Client: Which surface does this minibinder cover? The target is a Kazal-like domain-containing protein from a Bacteroidota bacterium.

Target sequence: MANFKFLILFSLLLITDISVKAQNWGCYDSLLINIGAFCIPDYDPVCACNGETYRNYCFAKNDGYQQYYNGICELIDFNIKTNPVLHNLELDLITSQEGNVTIHIVDWYGKVYYQDFFYGINRRQIQIPVGNFDQGVFMVIARFGDLEVVVKKFVKIAI

Starting binder: KRHDFDAESFEILLGFLRSTTDPSATPTAEEEARYRRALRYLFDLLLADGDDDDSSVRMRAPPRQ

This is the structural model for those sequences.
Amino acid sequence: MANFKFLILFSLLLITDISVKAQNWGCYDSLLINIGAFCIPDYDPVCACNGETYRNYCFAKNDGYQQYYNGICELIDFNIKTNPVLHNLELDLITSQEGNVTIHIVDWYGKVYYQDFFYGINRRQIQIPVGNFDQGVFMVIARFGDLEVVVKKFVKIAI
Amino acid sequence: KRHDFDAESFEILLGFLRSTTDPSATPTAEEEARYRRALRYLFDLLLADGDDDDSSVRMRAPPRQ
Repeated sequence: MANFKFLILFSLLLITDISVKAQNWGCYDSLLINIGAFCIPDYDPVCACNGETYRNYCFAKNDGYQQYYNGICELIDFNIKTNPVLHNLELDLITSQEGNVTIHIVDWYGKVYYQDFFYGINRRQIQIPVGNFDQGVFMVIARFGDLEVVVKKFVKIAI
Repeated sequence: KRHDFDAESFEILLGFLRSTTDPSATPTAEEEARYRRALRYLFDLLLADGDDDDSSVRMRAPPRQ
């Protein structure tokens, strides 16, 4: 009789202790928010527990998210290392699974200045010579199979 | 800033991309007009963010029926 009551109380304490520890490991903690914090802007993305991809773990943490994994939440993403661009466009391309990737660079009128194919990408750095491109604004269109497309812009300048 | 497209715009963009990679897939005048409108809309979205270098547009295939 006394041992049974003690075991019930002890089990309740373990349950409450587990619950407190689980709350400390939750996705979001507003005490982590640091609007003024500096993050080194290295492109090393993480997928946070809110389903958002952050540039790196520092940005996720500063938004109050304490659970994330290395990689992107999406199928495909990329970073343009330098913009505006003079001679070489440098892309840092990442996928979350193996598949067919295409890269297109197009202008406002739909003229294709570059296209290429890649397979089995996990992460790749791509350098595209653009010295002969006209000056102006261009779209980089990254496609993962027939499933997802991401588009970003860059500005081509000349000397 | 991230912008999401609808399923119709995604299929139009895929059509454009395929037409550029397959020399036997010459688009009709109507298809070219749809491609040009889709590309112009993408440019407008990306340019509306001004100097935001992280601005992007993302399109996903619709869920399977």

Consultant: It covers a largely hydrophobic sheet edged with charged residues. Two binder helices lie against it, and a binder strand pairs with the target's Leu147 to Val151. All structures and binding effects here are computed, not measured.

Client: What do Phe43Met and Asp44Ala do in the binder's second helix?

Consultant: The predicted effect is neutral, so the start remains the reference, our running best. Methionine keeps the ring's contacts with the target's Trp108, Val137, Phe138 and Met139, losing only Asp107. Asp44 merely grazed Trp108, so alanine gives up little.

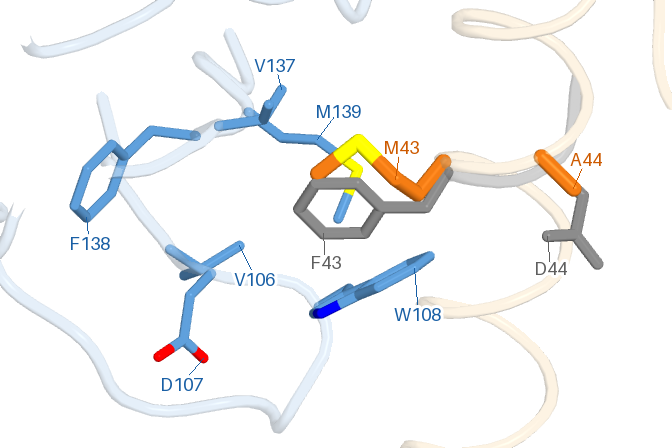
Phe43Met and Asp44Ala near target Trp108, Val137 and Met139, with old side chains gray, new ones orange and target residues blue. Each close-up shows one of several predicted models, with close polar atoms joined by dashes; the discussion ignores those that don't recur across predictions.

Client: What about Thr20Val with Leu42Ile?

Consultant: The pair is predicted to improve binding and becomes the reference. In the first helix, valine stays against the target's Val112 but drops hydrogen bonds to His104 and Gln115, while binder Thr21 takes over the His104 bond. In the second, isoleucine adds target Val151 to its Met139 contact. Better hydrophobic packing may explain the gain, but neither swap is isolated.

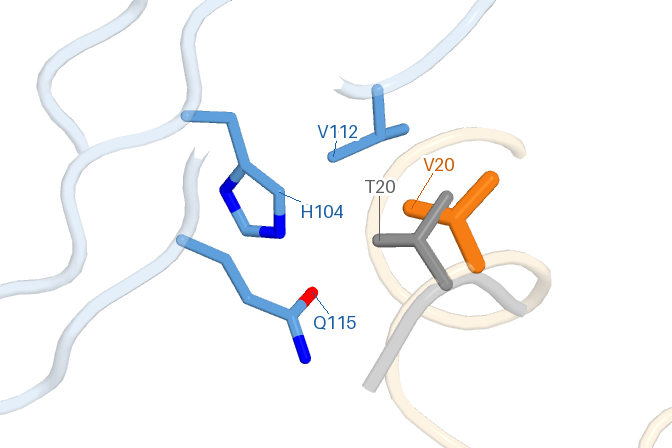
Thr20Val beside target His104, Val112 and Gln115.

Client: And Asp53Pro with Arg60Lys?

Consultant: This trial is favored by the calculation, and both swaps join the reference. Proline gives up a loop hydrogen bond to the target's Asn83, and strand residue Lys60 rests against Glu148 as arginine did. Binder Phe16 and Asp54 gain packing on target Gly110 and Arg55, respectively. Proline might stiffen the loop usefully, though the credit cannot be divided.

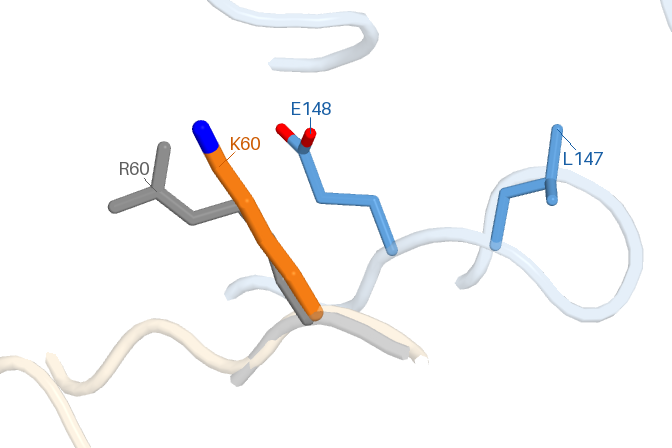
Arg60Lys beside target Leu147 and Glu148.

Client: How do Leu47Val and Val57Met fare?

Consultant: The predicted effect is negative, so the reference stays. At the end of the second helix, the shorter valine hardly reaches the target's Val137, where leucine packed. Met57 keeps the backbone pairing with Val151, while binder Arg2 loses its salt bridge to Glu74. Either loss could contribute.

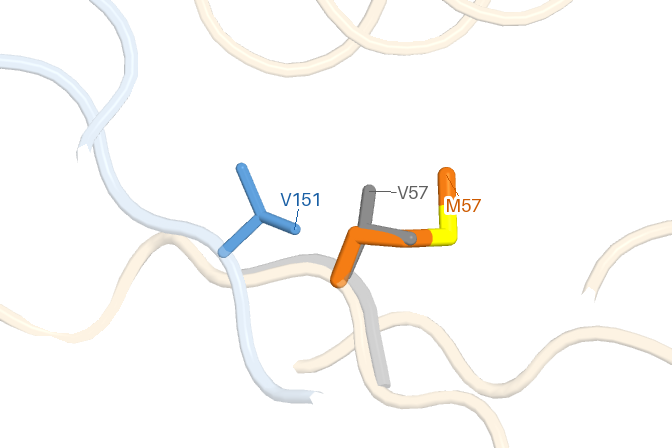
Val57Met beside target Val151.

Client: Suppose the binder's strands take Arg2Gln and Arg58Val?

Consultant: That is predicted to impair binding and is dropped. Arg2 formed a salt bridge with the target's Glu74. Arg58 formed others with Asp77 and Glu148, hydrogen-bonded to the Ile76 backbone and packed on Glu74 and Val150. Both replacements only brush the target, probably leaving this acidic patch without good partners.

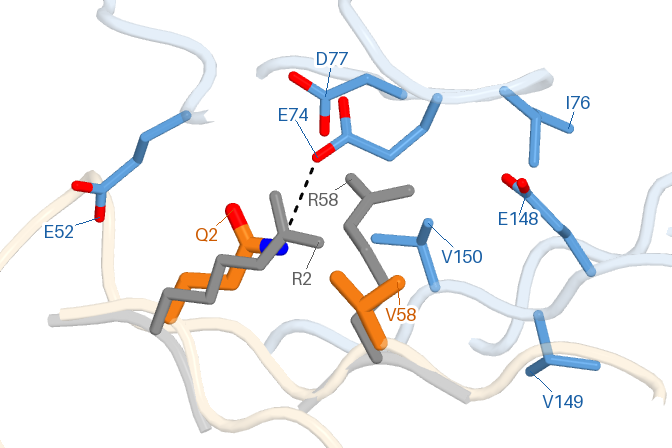
Arg2Gln and Arg58Val near target Glu74, Asp77 and Glu148.

Client: What happens with Ile42Val and Arg58Tyr?

Consultant: The calculation has no real preference, and the reference holds. Val42 still contacts the target's Met139 and Val151. Tyrosine loses the salt bridges but lies against Glu74, Asp77 and Val150 and hydrogen-bonds to Asp77. A large polar ring can apparently stand in for the charge.

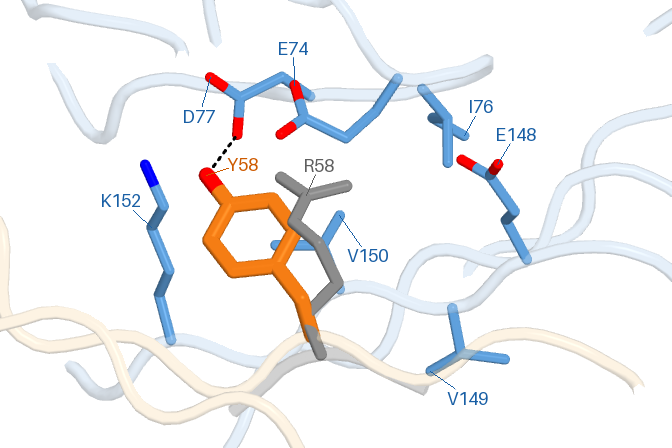
Arg58Tyr among target Glu74, Asp77 and Val150.

Client: And Phe10Gly together with Phe43Met?

Consultant: They are disfavored by the calculation and left behind. Phe10, in the first helix, covered the target's Asp146 through Val149, whereas glycine makes no lasting contact and tends to destabilize helices. Met43 again fills its hydrophobic site. That points toward the missing ring at position 10, without isolating it.

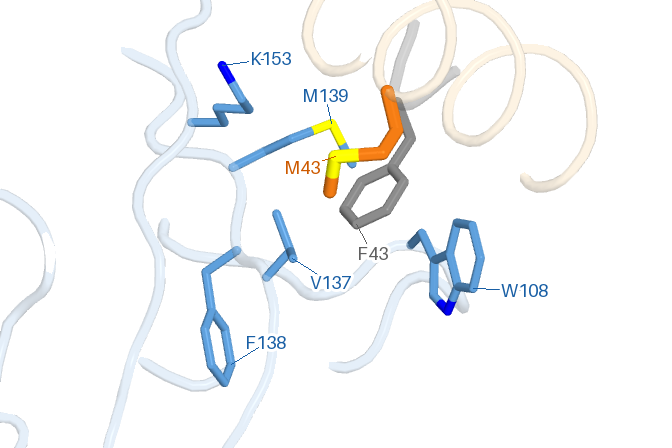
Phe43Met against target Trp108, Val137, Phe138 and Met139.

Client: What comes of Val20Tyr with Val57Thr?

Consultant: The predicted effect is strongly negative, so neither is kept. Tyrosine keeps the target's Val112 and adds Gln115, but binder Thr21 loses its hydrogen bond to His104. Thr57 preserves the backbone pairing with Val151. The bulky ring may disturb the first helix, or threonine may suit the strand poorly, but the contacts don't settle it.

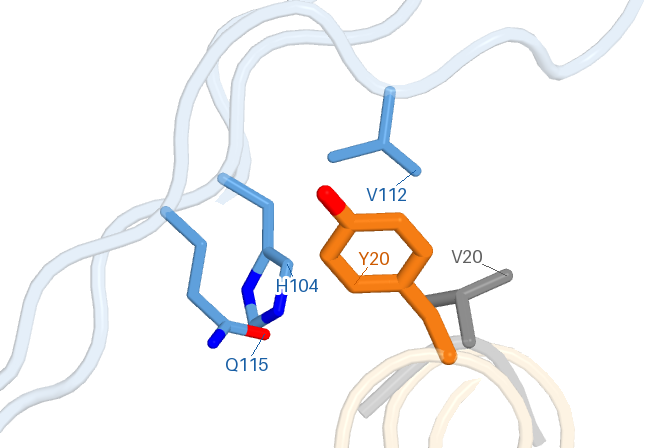
Val20Tyr near target His104, Val112 and Gln115.

Client: How about Ile42Val with Leu47Phe?

Consultant: These are predicted to impair binding sharply and are discarded. Val42 retains the target's Met139 and Val151, as in its earlier neutral trial. Phe47 loses leucine's contact with Val137 and only skims Lys153. Both the smaller and the larger replacement miss Val137, suggesting that shape matters at position 47.

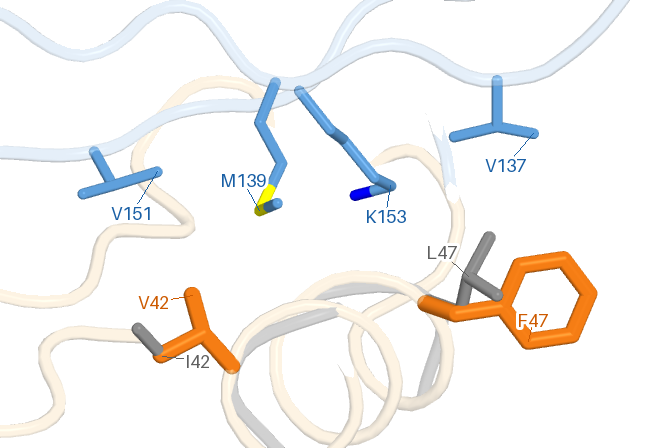
Ile42Val and Leu47Phe near target Val137, Met139, Val151 and Lys153.

Client: What do Ser56Thr and Arg58Lys do in the pairing strand?

Consultant: Predicted binding is about the same, and the reference stands. Threonine adds a hydrogen bond to serine's contact with the target's Lys152. Lysine trades salt bridges with Asp77 and Glu148 for ones with Glu52 and Glu74, while binder Arg2 picks up Asp77. The acidic patch seems to accept several arrangements of positive charge.

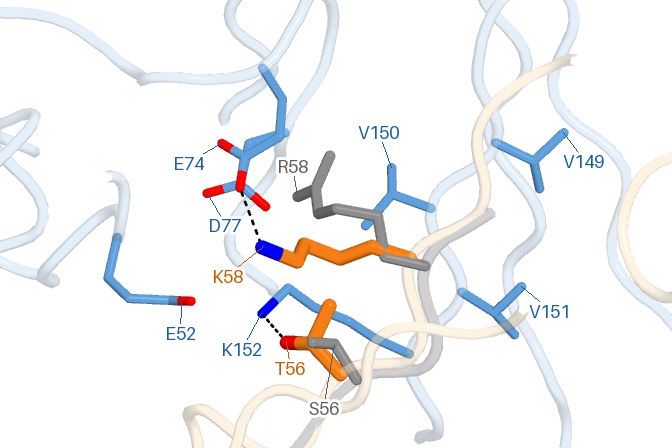
Ser56Thr and Arg58Lys near target Glu52, Glu74, Asp77 and Lys152.

Client: And Ser55Thr with Arg58Gln?

Consultant: The calculation heavily disfavors them, so they are set aside. Loop position 55 has little target contact either way. Glutamine keeps arginine's packing and Ile76 backbone bond and hydrogen-bonds to the target's Glu148, but forms no salt bridges. Binder Leu47 also loses Val137. Uncharged tyrosine was tolerated at 58, so charge alone is unlikely to explain so large a drop.

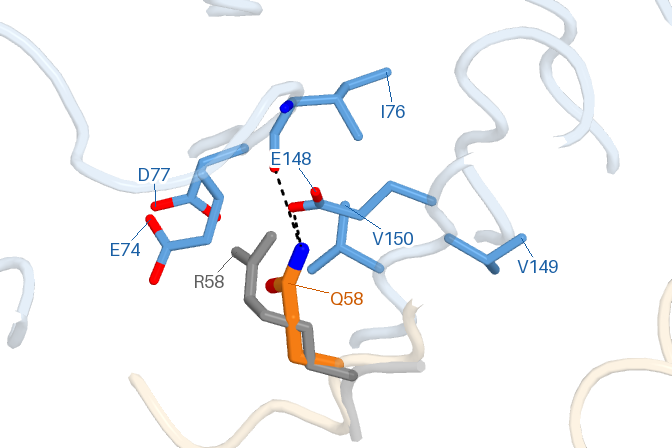
Arg58Gln among target Glu74, Ile76, Asp77 and Glu148.

Client: What about Glu11Asp with Lys60Arg?

Consultant: The predicted effect is negligible, leaving the reference in place. Neither acid at helix position 11 holds a steady target contact, and both bases at 60 rest on the target's Glu148. Restoring arginine with no evident cost hints that the earlier gain owed more to Pro53.

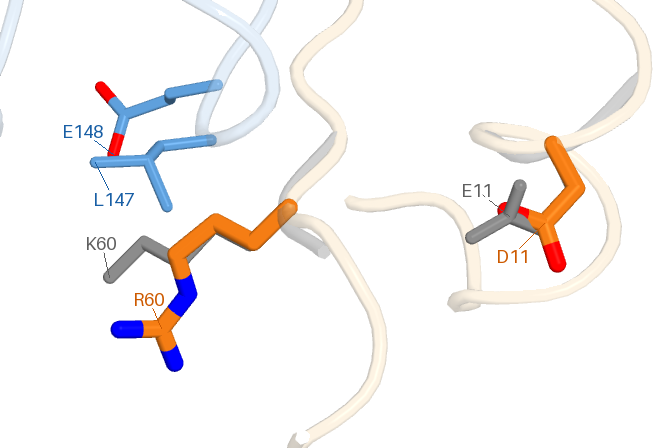
Glu11Asp and Lys60Arg, shown with target Leu147 and Glu148.

Client: How do Phe43Leu and Lys60Asn compare?

Consultant: They come out level in the calculation and are not carried forward. Leucine reaches the same target residues as the ring, Trp108, Val137 and Met139, so aromaticity appears optional. Asparagine largely lets go of Glu148, suggesting that this contact contributes little.

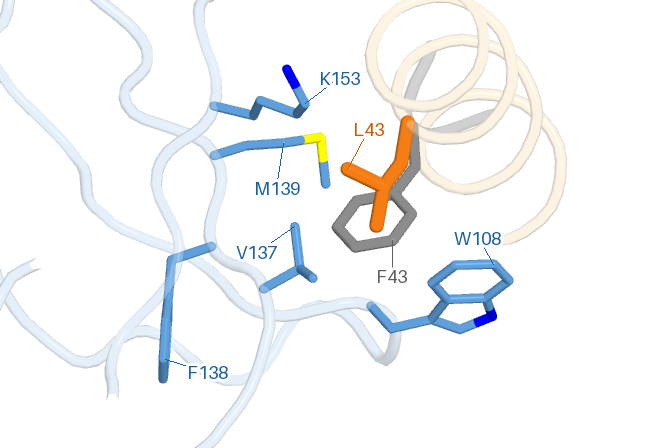
Phe43Leu against target Trp108, Val137 and Met139.

Client: What if the first helix takes Phe16Asp and Thr21Asp?

Consultant: The predicted effect is negative and large, and the reference is retained. Asp16 abandons the ring's packing on the target's Val106 and Gly110, and binder Leu13 loses Ile141 and Val149. Asp21 keeps the His104 hydrogen bond and gains a salt bridge to Arg143. Lost hydrophobic cover plausibly outweighs that gain, though the swaps are not separated.

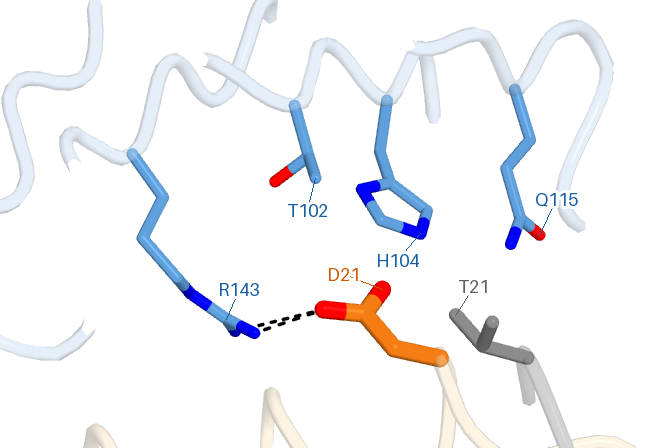
Thr21Asp near target His104 and Arg143.

Client: And Phe10His with Arg40Trp?

Consultant: They are neither favored nor disfavored by the calculation, so the reference continues. Histidine covers less than phenylalanine but still packs on the target's Leu147 and Val149, which may be enough. In the second helix, tryptophan lies against target Trp108 just as arginine did.

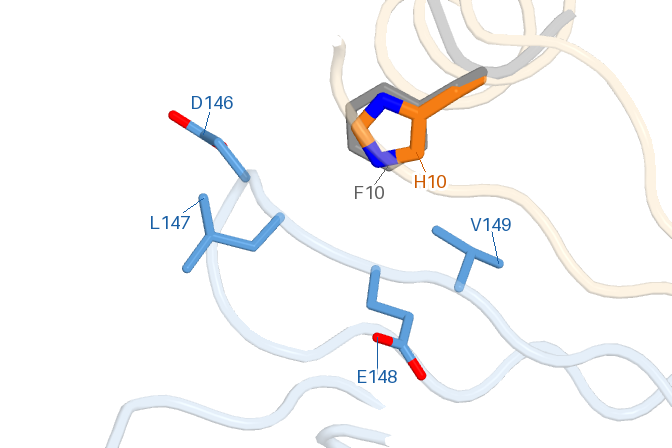
Phe10His beside target Asp146 through Val149.

Client: What do Phe10Tyr and Ser56Asn bring?

Consultant: Predicted binding is essentially unchanged, and neither is adopted. Tyrosine keeps the target's Leu147 and Val149 and hydrogen-bonds to the backbone of Asp146 and Leu147. Asparagine adds Val150 to serine's Lys152 contact. Possibly offsetting this, binder Arg18 loses its Asp146 salt bridge, and Ile42 and Leu46 lose Val151.

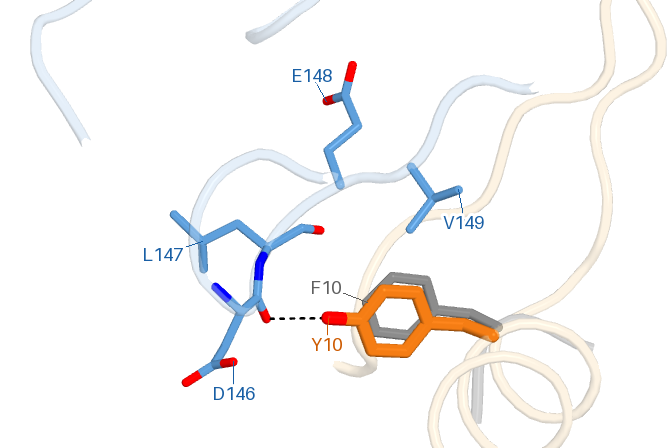
Phe10Tyr beside target Asp146 through Val149.

Client: Which design is best overall?

Consultant: The one carrying Thr20Val, Leu42Ile, Asp53Pro and Arg60Lys. It is strongly favored over the start by the calculation, and its predicted interface is confident.

Final binder: KRHDFDAESFEILLGFLRSVTDPSATPTAEEEARYRRALRYIFDLLLADGDDPDSSVRMKAPPRQ

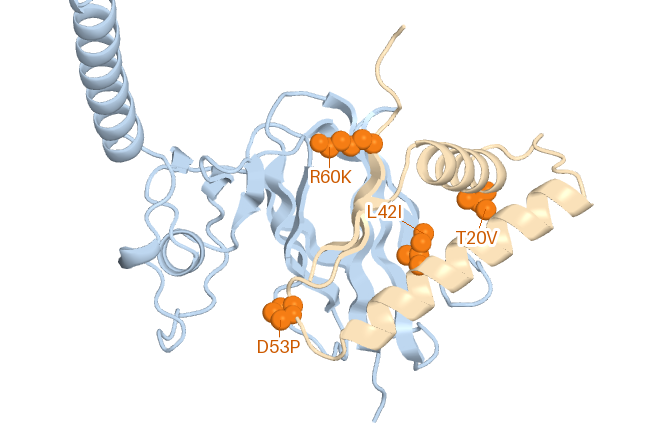
The final complex, with the target pale blue, the binder pale orange and side chains that differ from the start as orange spheres.

Client: So what does this target want from a binder?

Consultant: The predictions favor hydrophobic cover of its sheet, though paired swaps make single-position lessons tentative. In the binder's first helix, that means a ring at 10 over target Leu147 and Val149, leucines at 13 and 17 on Ile141, phenylalanine at 16 on Val106, and compact valine at 20 beside a residue 21 that hydrogen-bonds to His104. In the second, it means isoleucine or valine at 42, a sizeable hydrophobic residue at 43 and leucine at 46 around target Met139, plus leucine at 47 reaching Val137.

The favored design also has proline at loop position 53 and pairs the backbone of 57, 59 and 61 with target Val151, Val149 and Leu147. Facing the acidic patch, the predictions favor arginine at 2 and arginine, lysine or tyrosine at 58, while 60 is permissive. They argue against glycine at 10, aspartate at 16, tyrosine at 20, valine or phenylalanine at 47, and valine or glutamine at 58, and give no reason to replace valine at 57.